# Substitutions in a minibinder against an archaeal peptidase A2 domain-containing protein

The target was a peptidase A2 domain-containing protein from Archaea.

Target sequence: MSAESTGIDETYYPPFPWCLVNIHNLPKTKNVIVKGYIDTGSDGTIVTIDIDERLELHRQPIALAETMGIGGKPELRALYAAIFTVKGIEIVTAVDIRDDVEEVLIGRDILHHLILNIDWKKGTTDLKDP

Starting binder: MGYKERAIEELEEEAEKYKEKDEETAKFLESQKNKLEEVANSPAAEQLKTGSKVLFDHMRKRKPDVELFELHQRLVQIFEEGEAEEAQ

Predicted complex (target, then binder):
Amino acid sequence: MSAESTGIDETYYPPFPWCLVNIHNLPKTKNVIVKGYIDTGSDGTIVTIDIDERLELHRQPIALAETMGIGGKPELRALYAAIFTVKGIEIVTAVDIRDDVEEVLIGRDILHHLILNIDWKKGTTDLKDP
Amino acid sequence: MGYKERAIEELEEEAEKYKEKDEETAKFLESQKNKLEEVANSPAAEQLKTGSKVLFDHMRKRKPDVELFELHQRLVQIFEEGEAEEAQ
């Protein structure tokens, strides 16, 4: 029913801005369309284990990245290739796959390619190609 | 050398590197090598699906180091080559 491709999810407190993303594996033989929750505080995009099970992203290990863990200790994280389509814009990036997140989190690796507008009073999220 | 023999060699060599520094990973790699030896006739596509997932799950639980991550990449490449060979 809904034609909306963005919004703010008020089942979360505080409310959580989101956009629909189409996620493909690199060969584009599998895809899913899900809500991606917008996280400007994250440098990288994170997907759930369910997304990996559906797309087999674990077959595409493309980067090993250092991140700062709790307490400032470096941690290595393996990252996996995926293709995100957001508002018709295709972005290839390397994602972290985690079992301790409940939602796909869209980080700055994707967001810095876009103009993002969140109006909390109106309850709207808008993403545009610059 | 066939792609399965190359994968077995990679697992064996890597397991040896871990014996003194991470016995759990060494045992895991030996287990994967033994399973690959048992199912030598399984299609490359099935080995890629199962083996990559198992290695990914192991690394997720134990945070990767460079050597294990690179092993994962090499194994994926080896099985993708096997998959291409079997499709001919």

All structures and binding outcomes described here were computed, and none was measured.

## R60->E and F69->L

R60->E with F69->L gave a predicted loss against the starting design, the initial template (the best design so far). Binder R60, in helix 3, had touched target I49 and formed a salt bridge with target D99, which glutamate would probably repel. Binder F69, in helix 4, had covered target P61, I62, A63, L64 and A78, a largely nonpolar patch that leucine may fill less well. The mutant could not be placed reliably, so both explanations are inferences.

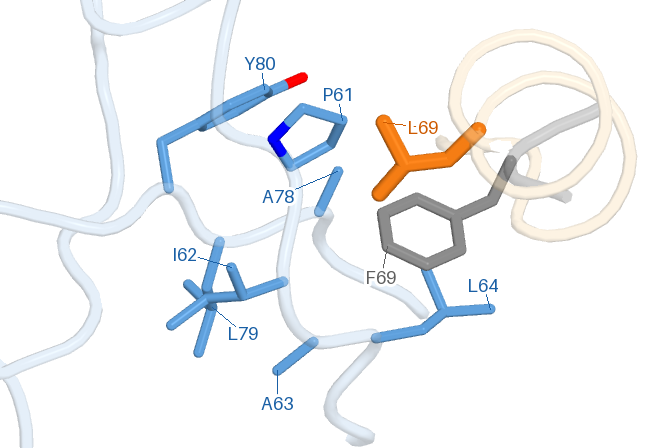
F69->L overlaid on the template's pose near target P61, I62, A63, L64 and A78, with the old side chain gray, the new one orange and target residues blue. Each close-up shows one of several predicted models, with close polar atoms joined by dashes; the discussion ignores those that don't recur across predictions.

## D65->E and E83->D

The mutant carrying D65->E and E83->D ranked lower in the prediction. Binder loop residue D65 had only grazed target L64 and L76, while E83 in helix 4 had paired with target R59. Both substitutions preserved charge but altered reach. With the new pose uncertain, the cause remained unclear.

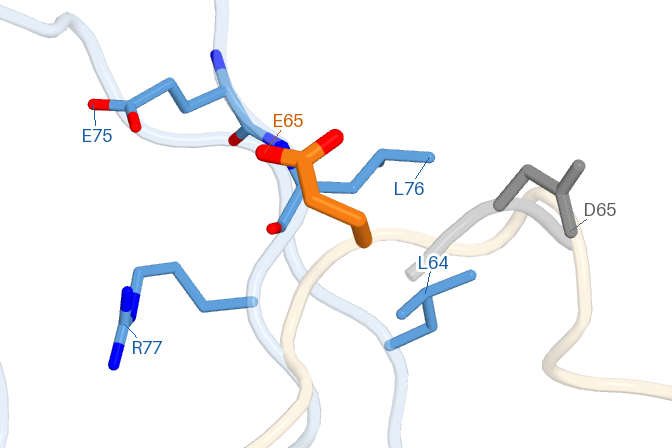
D65->E overlaid on the template's pose near target L64, E75, L76 and R77.

## S52->Q and D65->I

For S52->Q with D65->I, the predicted effect was negative. Binder S52 in helix 3 had hydrogen-bonded to the backbone of target H58, where glutamine may be too bulky. Isoleucine also removed a charge from the binder loop. No dependable pose emerged to test either explanation.

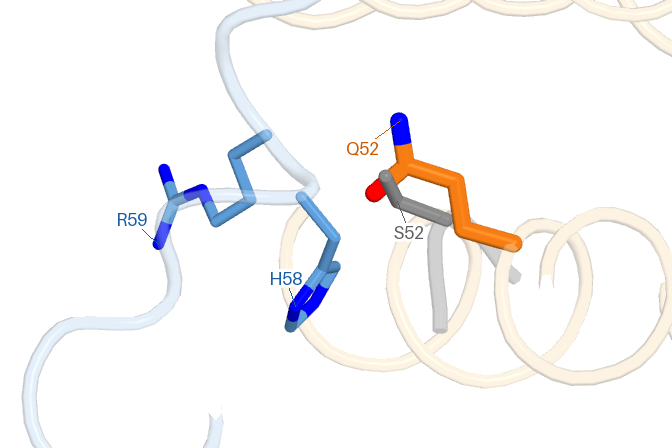
S52->Q overlaid on the template's pose beside target H58 and R59.

## F79->L and E80->D

F79->L and E80->D together produced a large predicted gain. In binder helix 4, F79 had lacked a lasting target contact and E80 had only brushed target R59. Now L79 lay against that arginine and D80 formed a salt bridge with it, suggesting that the smaller side chains fitted around it better.

Elsewhere, binder V76 gained contact with target P61, and binder K49 paired with target E56 while approaching the like-charged R59. Binder L48 lost contact with R59, and binder S52 lost its backbone hydrogen bond. This mutant became the template.

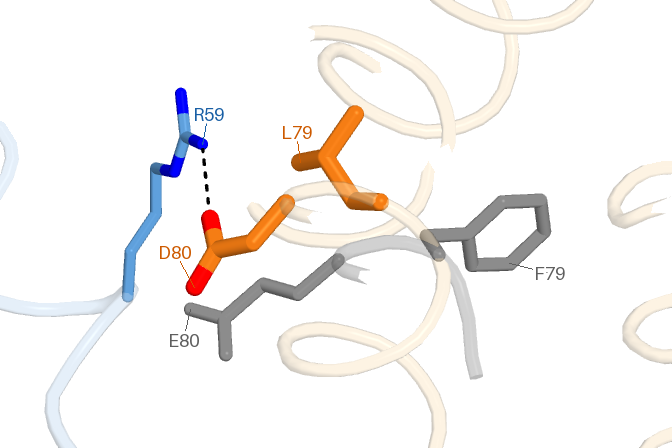
E80->D and F79->L beside target R59.

## Y18->W and T50->A

With Y18->W and T50->A, the binder came out behind in the prediction. Neither position, in helices 1 and 3 respectively, touched the target consistently before or after, so the contacts did not explain the result.

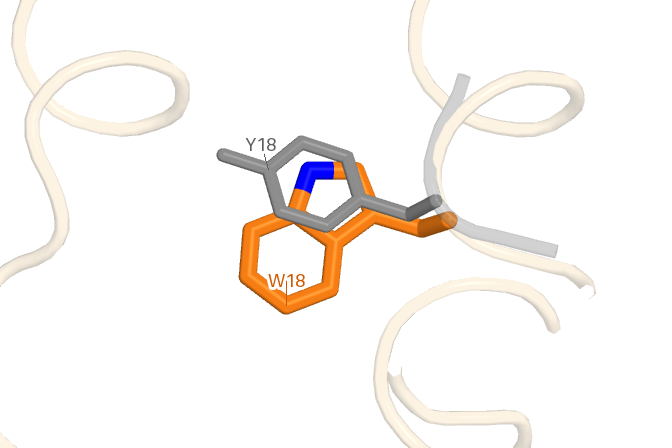
Y18->W, with no target residue close enough to be drawn.

## K49->G and H58->Y

The combination of K49->G and H58->Y, both in binder helix 3, ranked higher in the prediction. Glycine gave up the salt bridge to target E56 but also removed a positive charge near target R59. Relief of that repulsion may have outweighed the lost pairing. Binder position 58 made no persistent target contact with either side chain, although an indirect contribution remained possible. Both substitutions were carried into the template.

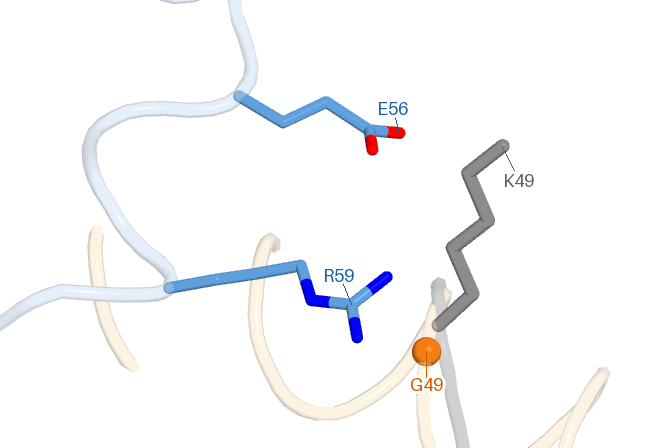
K49->G near target E56 and R59.

## R6->E and G49->K

Pairing R6->E with G49->K brought a predicted loss. The restored binder lysine again bridged to target E56 and sat near target R59, consistent with repulsion costing more than the bridge supplied. Binder position 6, in helix 1, stayed off the interface, but its charge reversal prevented a clean test of the lysine.

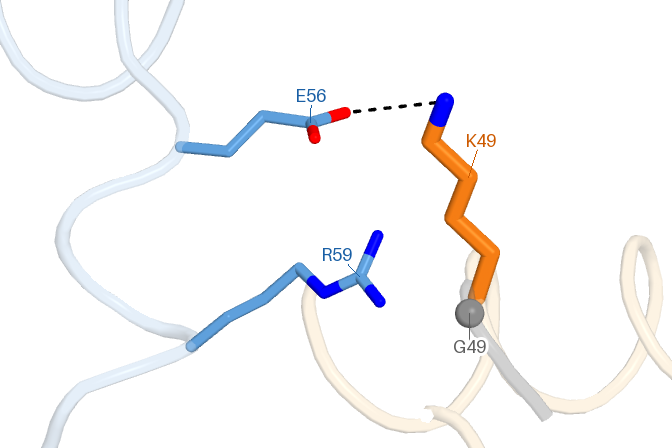
G49->K near target E56 and R59.

## R6->E and V66->E

R6->E with V66->E fell far behind in the prediction. Binder V66 in helix 4 had rested against target L64, whereas glutamate hardly reached it. Since R6->E again made no target contact and had accompanied a smaller loss before, placing a charge at this hydrophobic contact was the likelier cause of the larger drop.

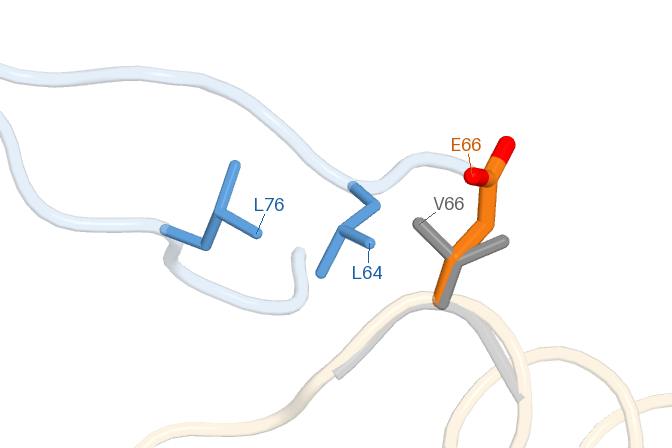
V66->E near target L64 and L76.

## A40->K and P64->I

The predicted effect of A40->K with P64->I, both in binder loops, was positive. Binder P64 had contacted target L64 and L76; isoleucine kept these and added target A78. Its branched hydrocarbon side chain plausibly covered the nonpolar patch more fully, although binder K63 lost its contact and salt bridge with target E75. Binder position 40 remained outside the interface, and its contribution was not isolated. The pair entered the template.

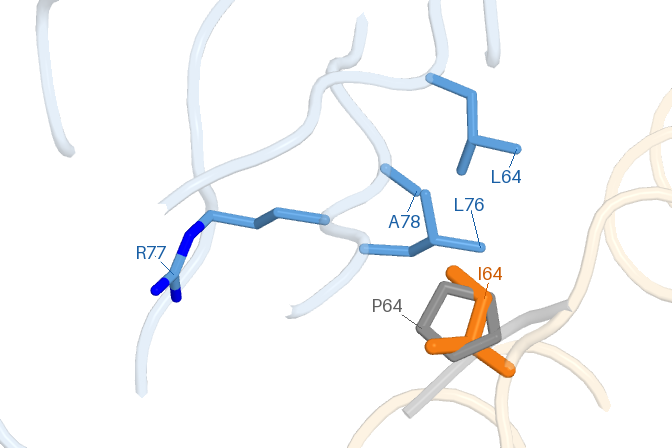
P64->I beside target L64, L76, R77 and A78.

## F56->L and E83->Y

A mutant with F56->L and E83->Y showed a large predicted loss. Binder F56 in helix 3 had nestled among target I49, D52, H58, Y80 and I97, a site that leucine might underfill. Tyrosine at binder position 83 removed a charge that had paired with target R59. The binder's placement became uncertain, and either change could have been responsible.

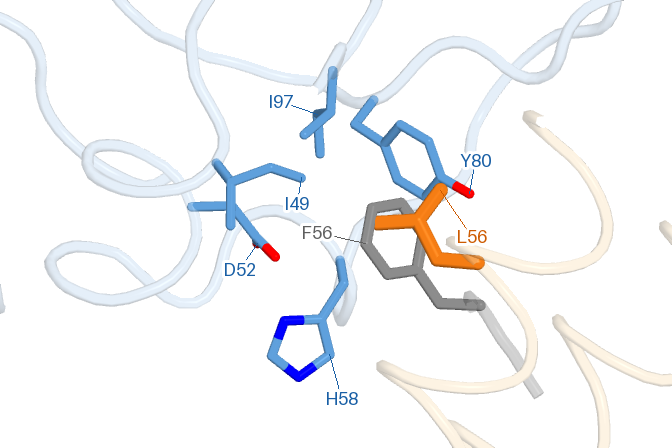
F56->L among target I49, D52, H58, Y80 and I97.

## Q73->M and L79->F

Q73->M with L79->F, both in binder helix 4, ranked far lower in the prediction. Methionine touched target P61 and I62 but could not replace glutamine's hydrogen bond to the P61 backbone. Phenylalanine lost leucine's contact with target R59.

Binder S52 gained contact with R59, but binder V76 lost it. The hydrogen bond from binder H72 to the target H58 backbone also disappeared, as did the contact between binder I64 and target L64. These changes suggested that the binder sat less snugly overall.

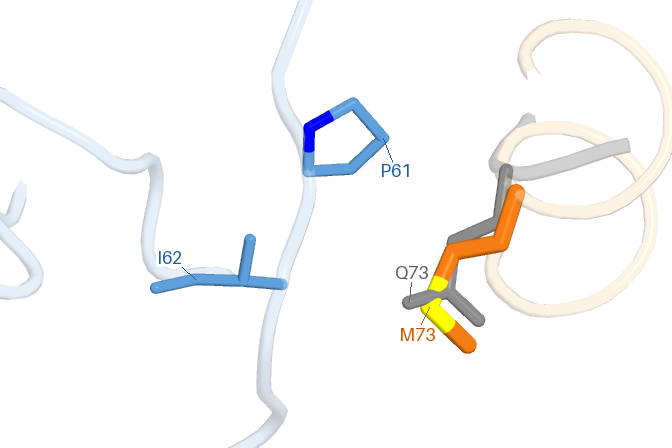
Q73->M beside target P61 and I62.

## M59->A and V76->Y

For M59->A with V76->Y, the predicted effect was strongly negative. Binder M59 in helix 3 had made only marginal contact with target Y80, while V76 in helix 4 had fitted against target R59 and P61. Tyrosine may have crowded that site, or alanine weakened the binder's own packing; the pose was too uncertain to tell.

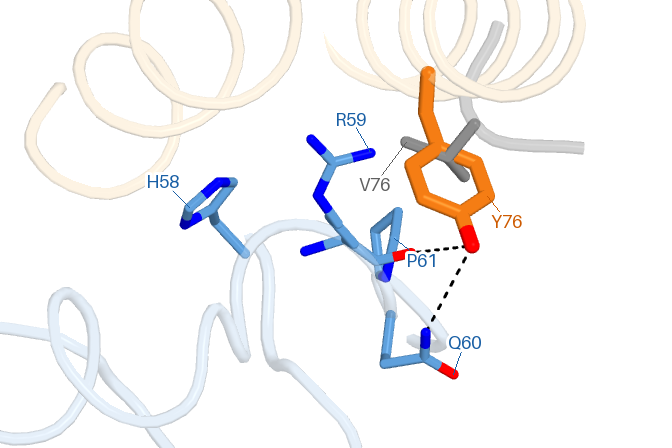
V76->Y near target H58, R59, Q60 and P61.

## S52->K and I64->G

Introducing S52->K and I64->G caused a large predicted loss, with no reliable pose. Binder S52 had lain at the edge of target H58 and R59, so lysine could have brought another positive charge near the arginine. Glycine removed the binder side chain that had covered target L64, L76 and A78.

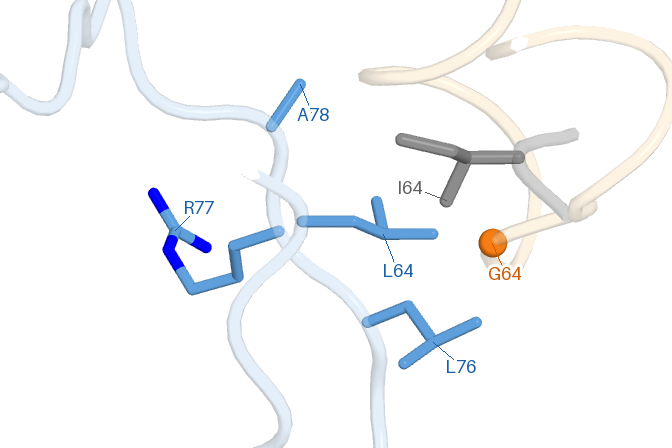
I64->G near target L64, L76, R77 and A78.

## F56->W and V76->L

The binder with F56->W and V76->L came out far behind in the prediction. Tryptophan retained contacts with target D52, H58, Y80 and I97 and hydrogen-bonded to Y80, but no longer touched target I49. Binder K53 also lost its salt bridge to target D52, suggesting that the larger ring disturbed the site. Binder L76 kept valine's contacts with target R59 and P61.

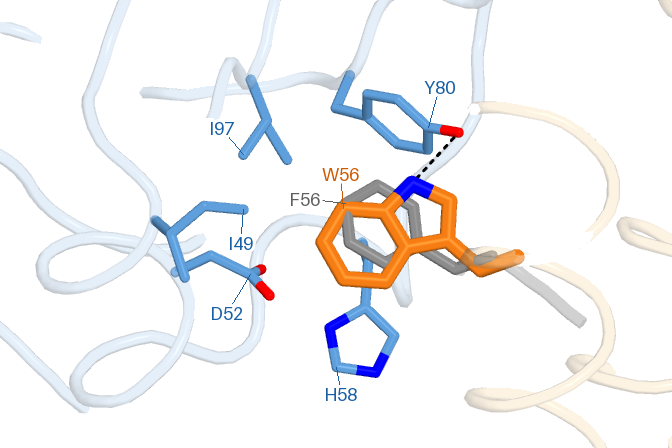
F56->W among target I49, D52, H58, Y80 and I97.

## D80->E and E83->D

Exchanging the binder's acids through D80->E and E83->D gave a large predicted loss. D83 preserved a salt bridge with target R59, but E80 scarcely touched the arginine, as in the starting design. Because net charge was unchanged, side-chain geometry probably mattered, particularly at position 80.

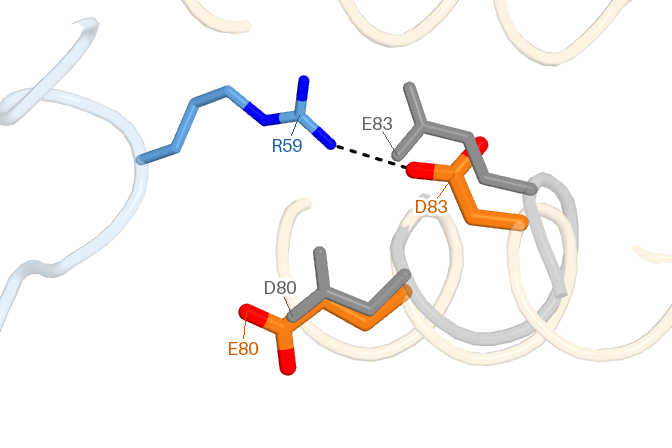
E83->D and D80->E beside target R59.

## I64->G and V66->P

I64->G with V66->P ranked lower in the prediction. Binder G64 lost isoleucine's nonpolar contacts but formed a backbone-to-backbone hydrogen bond with target L76. Binder P66 kept contact with target L64 and added L76, while binder R60 gained packing against target D99. These additions apparently did not make up for the missing isoleucine.

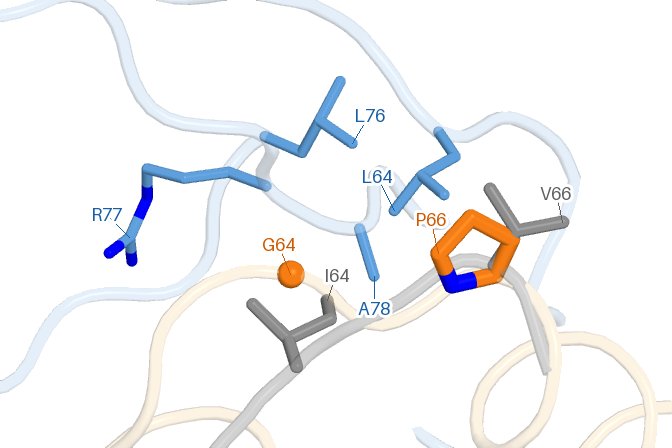
I64->G and V66->P near target L64, L76, R77 and A78.

## V76->L and E83->K

V76->L combined with E83->K had a negative predicted effect. Binder L76 still touched target R59 and P61, but K83 replaced a salt bridge to R59 with a nearby like charge. Binder L79 and D80 also lost their interactions with that arginine, suggesting that repulsion disrupted the whole cluster, although the leucine may have contributed.

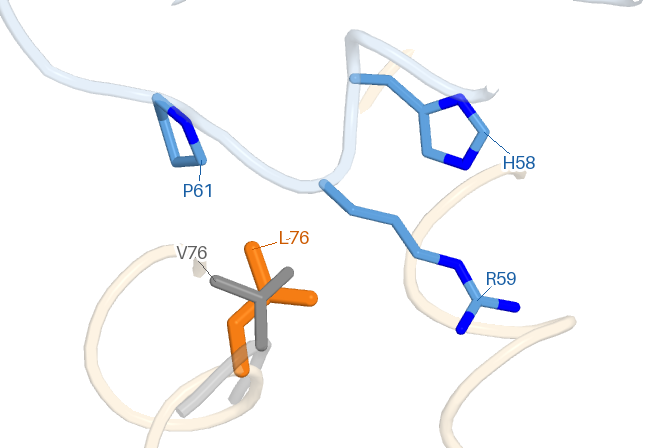
V76->L near target H58, R59 and P61.

## Final design

The best design carried A40->K, K49->G, H58->Y, P64->I, F79->L and E80->D. It ranked far higher than the starting binder in the prediction, and its interface was modelled with confidence.

Final sequence: MGYKERAIEELEEEAEKYKEKDEETAKFLESQKNKLEEVKNSPAAEQLGTGSKVLFDYMRKRKIDVELFELHQRLVQILDEGEAEEAQ

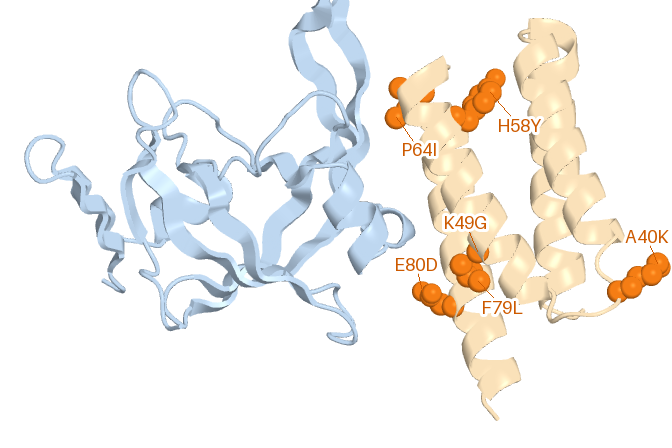
The final complex, with the target pale blue, the binder pale orange and side chains that differ from the start as orange spheres.

## What the predictions favored

Around target R59, the predictions favored compact hydrophobic side chains at binder positions 76 and 79 and acids of suitable length, D80 and E83. Nonpolar binder residues I64, V66 and F69 covered the patch formed by target P61, A63, L64, L76 and A78. Binder F56 occupied the site lined by target I49, H58, Y80 and I97, flanked by salt bridges from binder K53 and R60 to target D52 and D99. Binder H72 and Q73 supplied hydrogen bonds to the target backbone at H58 and P61.

Because substitutions came in pairs, individual preferences remained inferences. The predictions argued against lysine near target R59, against charge at binder position 66 or glycine at 64, and against resizing binder F56, enlarging V76 or removing the hydrogen-bonding side chain of Q73.